A phenylalanine on a beta strand sat at the heart of this binding site, with loops and the end of a helix around it. It belonged to an ACT domain-containing protein from Clostridia, the target for a series of variants of a 71-residue minibinder. Every structure and every shift in binding described here was predicted by computer, and none was checked by measurement.

Target sequence: MDVKQLSVFIENTPGSLVSLTRLLGDNGIDLISLSIADTASFGILRGIVEEPEKALHIVLDAGFTARLDTVIPIQVPDEPGSLSKVLEFLGMNNIFIEYLYSFMRNGGGEAYIILRTKQIEEALKLFKEKGVHVLSAKEVYSL

Starting binder: RLIFVTPEEAERALNEPEFKGLVRRFTELLTAEYEARQAGDYDEADRVAEERRRFALANNEAMASYFDYVP

Predicted starting complex, target first:
Amino acid sequence: MDVKQLSVFIENTPGSLVSLTRLLGDNGIDLISLSIADTASFGILRGIVEEPEKALHIVLDAGFTARLDTVIPIQVPDEPGSLSKVLEFLGMNNIFIEYLYSFMRNGGGEAYIILRTKQIEEALKLFKEKGVHVLSAKEVYSL
Amino acid sequence: RLIFVTPEEAERALNEPEFKGLVRRFTELLTAEYEARQAGDYDEADRVAEERRRFALANNEAMASYFDYVP
């Protein structure tokens, strides 16, 4: 099952982020991870949630601009060079990463990375061939 | 070649007049809603809030398409 990221437009005004997180909390939506991609004029909250369709409808109904994006969560050793190796073979196989961010480090020597690419099937096949652990939705929600 | 969109392409897309116009209008409605609530005009604040909600829903696909230009 695909892992869905909630992407929400955040206006560059005071309190916008507080309003969004309060809305999600009031509706029982837990953000398992959070990243904010920022520009000079606005930002995008990127979050992993257990009930992505429910979360999307809630934020849309409240007047936020939002979308669900399919992302690939991977586990790599929390060591120098681990991520570089993954990025190298992706590049050699012409798989384009739109963005990535790390989330959650559990202190057990593992790092978790969220990858966004339009070439999802190709990336998943390559990760399987290279022995990169791709987390299922169940695994992500259990972290 | 790990990034789909170059910095120059992202800058051009995010500066398109159509996108900037959408962001400006959304911000105008947010401000008008806030000001009405601060003035105690709750009927006006609610009216503007519904207008903002309708605007956001009507333009969601267009605005969200720009998410791909933010790394």

The first candidate made one replacement in the starting binder, R52Y, in its third helix, where Arg52 hydrogen-bonded to the backbone of target Ala62. R52Y was predicted to be strongly unfavorable for binding. No reliable bound structure emerged, but a stiff tyrosine may have been unable to reach a backbone that long, flexible arginine could. The starting binder remained the current lead.

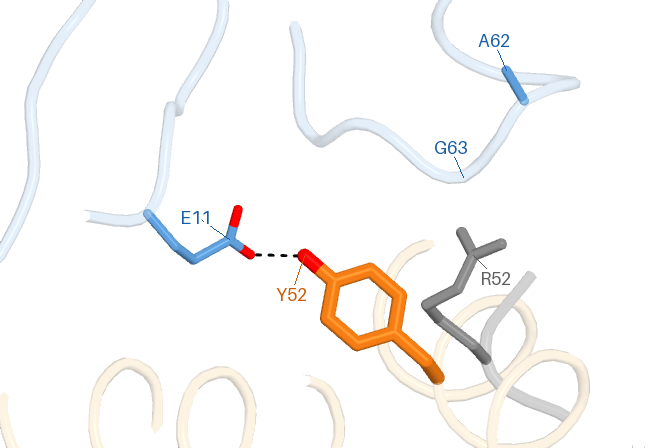
R52Y, with the old side chain in gray, the new one in orange, and target Glu11, Ala62 and Gly63 in blue. The close-ups each come from a single predicted structure, whose polar contacts are dashed; the discussion ignores those that don't recur across predictions.

Next came Q38N with M63Y. Binder Gln38 had no lasting partner, while Met63, in the third helix, rested on the target's central Phe9. The computed effect on binding was severely detrimental, and the complex could not be modelled with confidence. Tyrosine might have crowded Phe9 where methionine could bend, though neither replacement was tested alone.

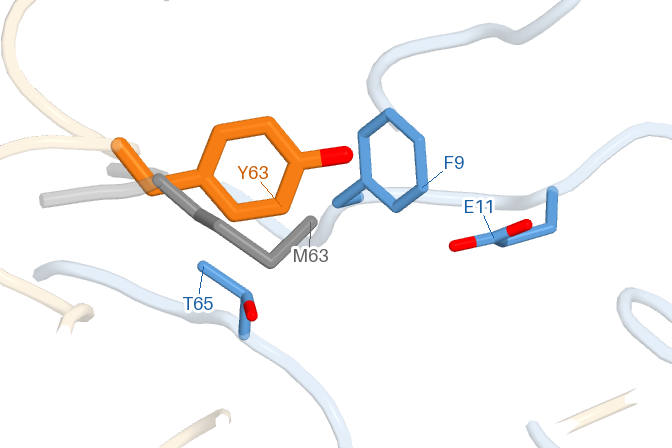
M63Y beside target Phe9, Glu11 and Thr65.

L30A trimmed a leucine in the binder's second helix that lay against target Glu11. In the prediction, this variant looked like a better binder than the current lead, and it took over. Ala30 touched both Glu11 and Thr13, binder Thr31 hydrogen-bonded to Thr13, and binder Tyr34 met target Pro14. The smaller side chain probably let the helix settle closer to this target loop.

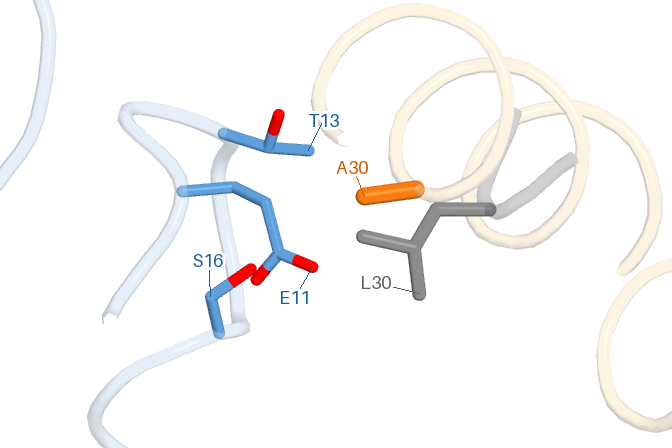
L30A beside target Glu11, Thr13 and Ser16.

A56N and N60T both altered the third helix. Binder Ala56 grazed target Gly63, Phe64 and Thr65, while Asn60 leaned on Thr65 and hydrogen-bonded to the backbone of target Ala66. Think of the pair as a large downgrade to predicted binding. With no dependable structure, the cause stayed open: asparagine may have been too bulky at 56, or threonine too short to keep the bond at 60.

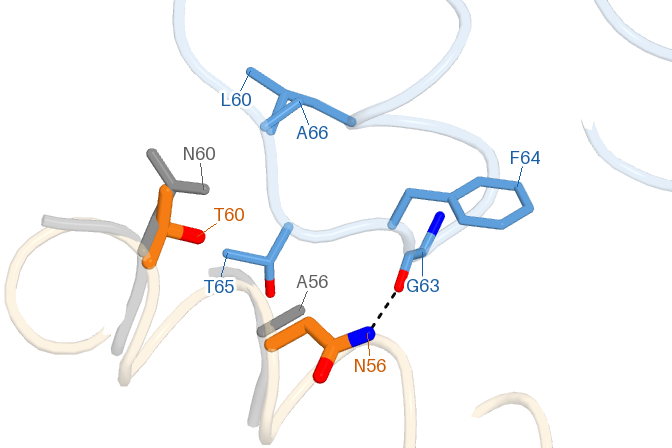
A56N and N60T near target Leu60 and Gly63 through Ala66.

Another candidate combined I3Y, T27Y and F67V. Binder Ile3 touched target Gly91 and paired backbones with Ile97, and Thr27 skimmed the loop around target Asn12. Binder Phe67 covered a broad target patch including Ser7, Phe9, Ile44 and Arg67. The computed verdict on the target: probable impairment, and a large one. Tyr3 lost the backbone pairing, Tyr27 bonded to the Asn12 backbone, and Val67 no longer reached target Ser7, Thr65 or Ala66. Valine plausibly left the patch underfilled, although the tyrosines could have shared the blame.

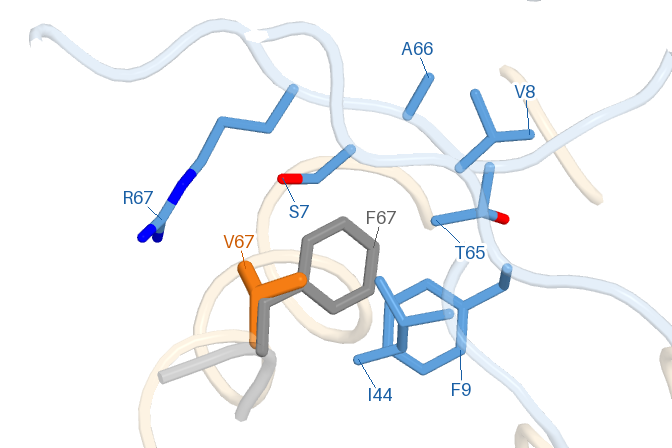
F67V among target Ser7, Phe9, Ile44, Thr65, Ala66 and Arg67.

R1S and A64T arrived together. Binder Arg1 made no persistent contact, and Ala64 met target Arg67 through packing and a backbone hydrogen bond. The sequence containing both was predicted to bind more tightly and became the current lead. Ser1 stayed unengaged, while Thr64 kept its hold on Arg67 and added target Ala66. Extra packing along that strand was a reasonable explanation, but removing the charge at position 1 may also have mattered.

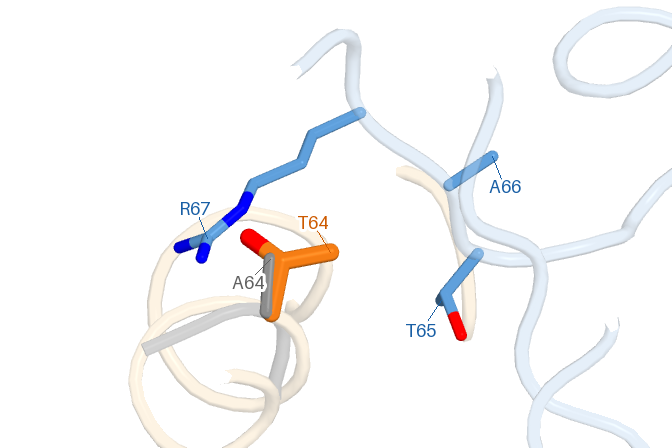
A64T alongside target Thr65, Ala66 and Arg67.

Y34R, M63F and V70F spanned the interface. Binder Tyr34 sat on target Pro14, Met63 on target Phe9 and Thr65, and Val70 on target Ala37, Phe42 and Ile44. The trio was computed to be highly unfavorable for binding. Arg34 and Phe63 kept the same partners, Phe70 lost Ala37, and binder Ala30 slipped off target Thr13. The new rings may have fitted poorly, but such modest contact changes hardly explained the drop.

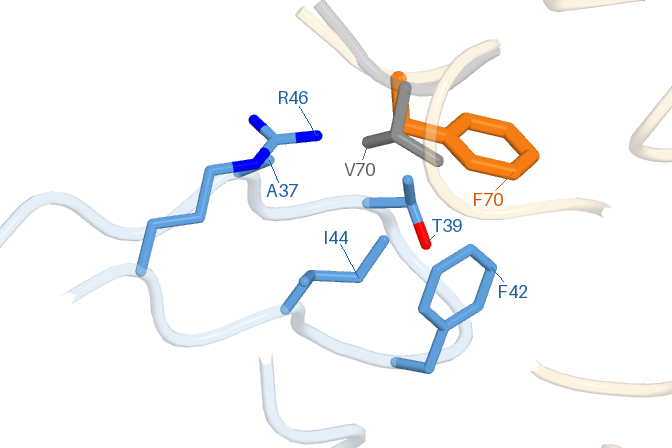
V70F near target Ala37, Thr39, Phe42, Ile44 and Arg46.

F4A removed a ring from the binder's N-terminal loop, where Phe4 pressed against target Ile97 and Leu100. Its modelled effect on binding was favorable, and it joined the current lead. Ala4 lay against target Phe96 and Glu98, and the backbone pairing with Ile97 moved from binder Ile3 to Leu2 and Ala4. The loop seemed to have found a better alignment along the target.

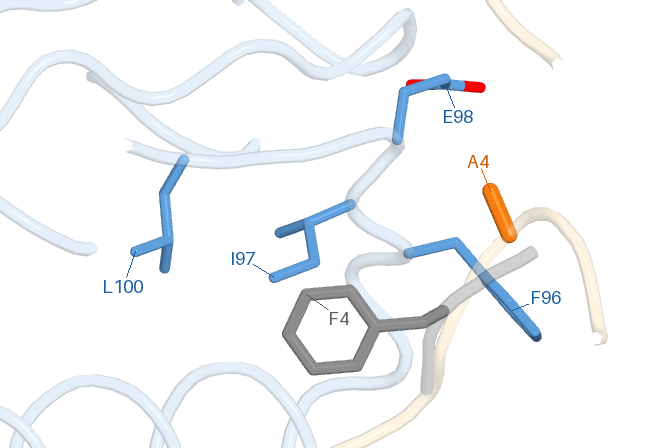
F4A beside target Phe96, Ile97, Glu98 and Leu100.

T31L and Y34F stripped hydroxyls from the second helix, where binder Thr31 hydrogen-bonded to target Thr13 and Tyr34 covered target Pro14. As modelled, the variant looked like neither a better nor a worse binder than the current lead, and it was set aside. Leu31 merely brushed the loop, while Phe34 extended to target Gly15. Added packing may have offset the missing bond.

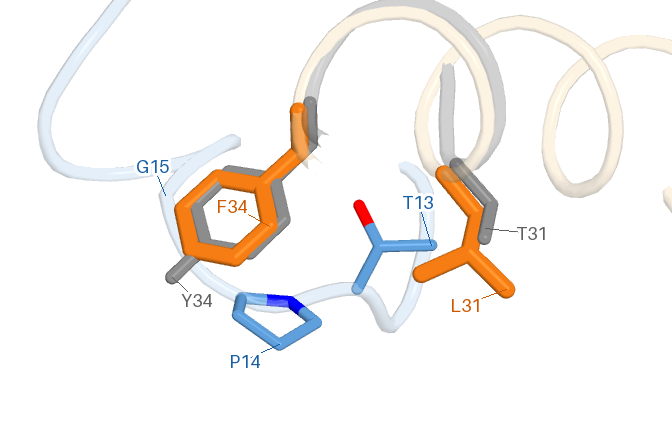
T31L and Y34F facing target Thr13, Pro14 and Gly15.

I3V, T27H and N60E followed. Binder Ile3 and Thr27 made only glancing contacts, whereas Asn60 still touched target Thr65 and bonded to the Ala66 backbone. This set amounted to a downgrade in predicted binding. Val3 remained peripheral and His27 bonded to the backbone of target Asn12, but Glu60 lost the bond to Ala66. Unlike asparagine, glutamate cannot donate a hydrogen bond to a backbone carbonyl, which may have contributed.

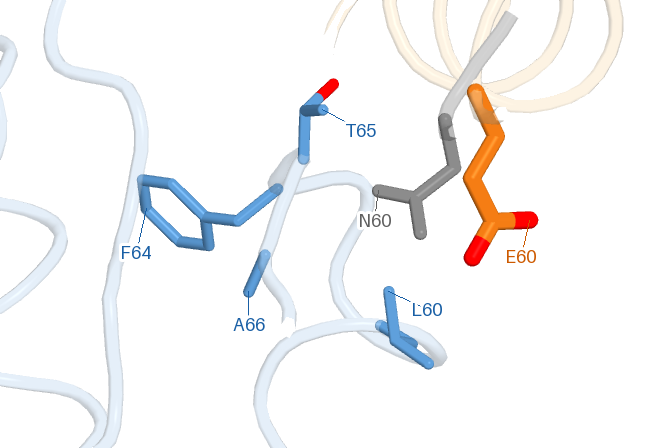
N60E near target Leu60, Phe64, Thr65 and Ala66.

F26Y added a hydroxyl to a second-helix ring nestled among target Phe9, Glu11 and Thr65. The prediction for F26Y on the target: a probable wash, leaving the current lead in place. Tyr26 gained a hydrogen bond to the backbone of target Gly63, but binder Ala30 and Thr31 let go of target Thr13. The gain and the losses perhaps cancelled.

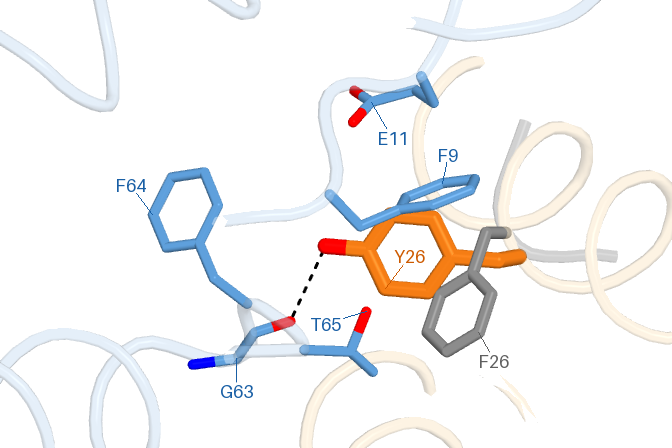
F26Y among target Phe9, Glu11, Gly63 and Thr65.

A4Y put a ring where binder Ala4 touched target Phe96 and Glu98 and paired with Ile97. This sequence was expected to bind with essentially unchanged tightness and was not kept. Tyr4 held only Phe96, and the backbone pairing disappeared. Apparently neither small size nor that pairing fully explained alanine's earlier advantage over phenylalanine.

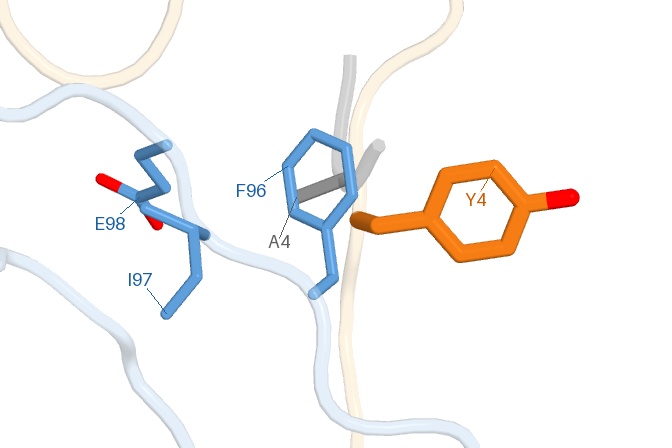
A4Y beside target Phe96, Ile97 and Glu98.

A4Y was then combined with S1R and L2P. Binder Ser1 lightly touched target Gly91, and both Leu2 and Ala4 paired backbones with target Ile97. The combination was predicted to be neutral for binding, so the current lead stood. Arg1 and Pro2 grazed target Lys118, Tyr4 rested on target Phe96, and binder Ile3 found target Gln119. This end of the binder seemed to have several comparable arrangements.

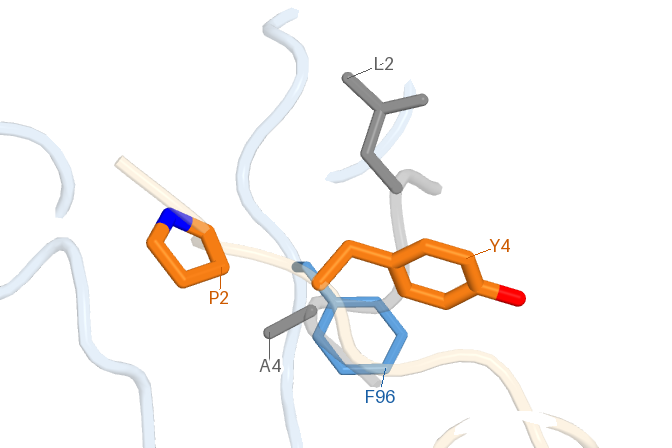
L2P and A4Y near target Phe96, with the old binder overlaid on the new pose.

R53L came with F67Y. Binder Arg53 touched target Asp61 and Gly63 and bonded to the Asp61 backbone, while Phe67 occupied the patch around target Phe9. The computed effect on binding was neutral, and neither was carried forward. Leu53 kept the packing without the bond, and Tyr67 filled the patch while adding hydrogen bonds to target Thr65 and the Phe9 backbone. Either ring appeared to suit position 67, though a gain there could have masked a loss at 53.

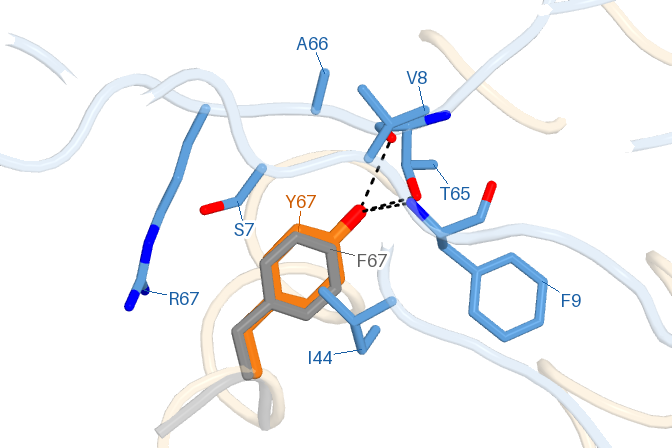
F67Y among target Ser7, Val8, Phe9, Ile44, Thr65 and Arg67.

A further candidate carried L2Y, F26Y and A49F. Binder Leu2 paired with target Ile97, Phe26 lay among target Phe9, Glu11 and Thr65, and Ala49, in the third helix, had no regular partner. In the model, this variant looked like a better binder than the current lead and replaced it. Tyr2 contacted target Phe96, Lys118 and Gln119 and hydrogen-bonded to Glu98. Tyr26 again bonded to target Gly63, and Phe49 reached target Ala62. Since F26Y alone had been neutral, the benefit likely involved one or both of the other rings widening the interface.

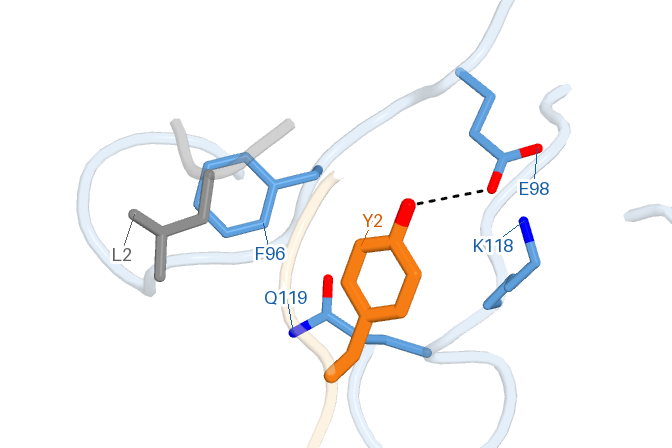
L2Y near target Phe96, Glu98, Lys118 and Gln119, with the old binder overlaid on the new pose.

L57Y enlarged a third-helix leucine that touched target Leu60. Think of it as a neutral replacement for predicted binding, and one that was not retained. Tyr57 found no stable contact, and binder Tyr2 traded several side-chain contacts for backbone pairing with target Ile97. Neither the Leu60 contact nor one exact placement of Tyr2 seemed essential.

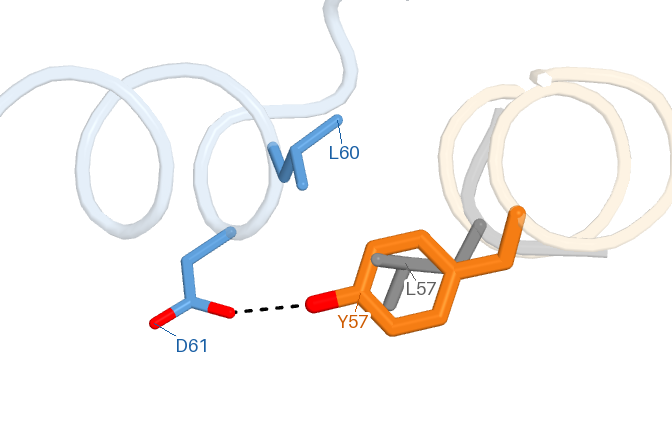
L57Y near target Leu60 and Asp61.

The best design overall carried R1S, L2Y, F4A, F26Y, L30A, A49F and A64T, and it was predicted to bind far better than the starting binder.

Final sequence: SYIAVTPEEAERALNEPEFKGLVRRYTELATAEYEARQAGDYDEADRVFEERRRFALANNEAMTSYFDYVP

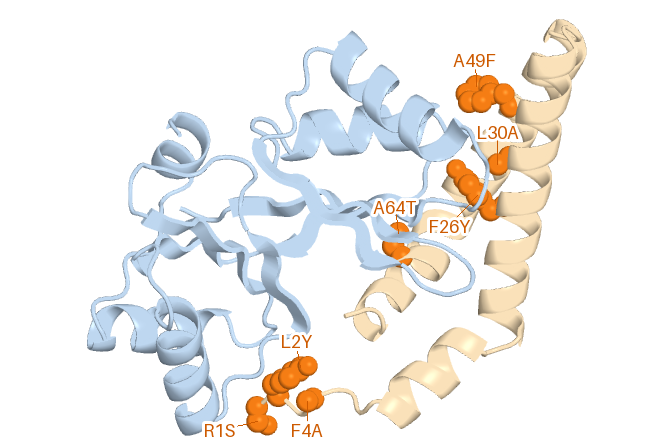
The final complex, with the target in pale blue, the binder in pale orange, and side chains that differ from the start as orange spheres.

Taken together, the predictions favored a binder that covered target Phe9, Phe42 and Ile44 with well-fitted, largely nonpolar side chains: aromatic rings at binder positions 26 and 67, flexible methionine at 63 and compact valine at 70. Around that core, they favored Arg52 and Asn60 as hydrogen-bond donors to the target's backbone, and a small residue at 30, facing target Glu11. Threonine at 64 and rings at 2 and 49 belonged to favorable combinations, although none was tested alone. Binder Asp68 formed salt bridges with target Arg67 and Lys118 but was never varied.

The predictions left some freedom in the binder's N-terminal loop and at positions 31, 53 and 57. They argued most directly against tyrosine at 52 and leucine at 30. Less certainly, because these replacements came in groups, they also disfavored a ring at 63 or 70, a small side chain at 67, a larger one at 56, and giving up asparagine at 60.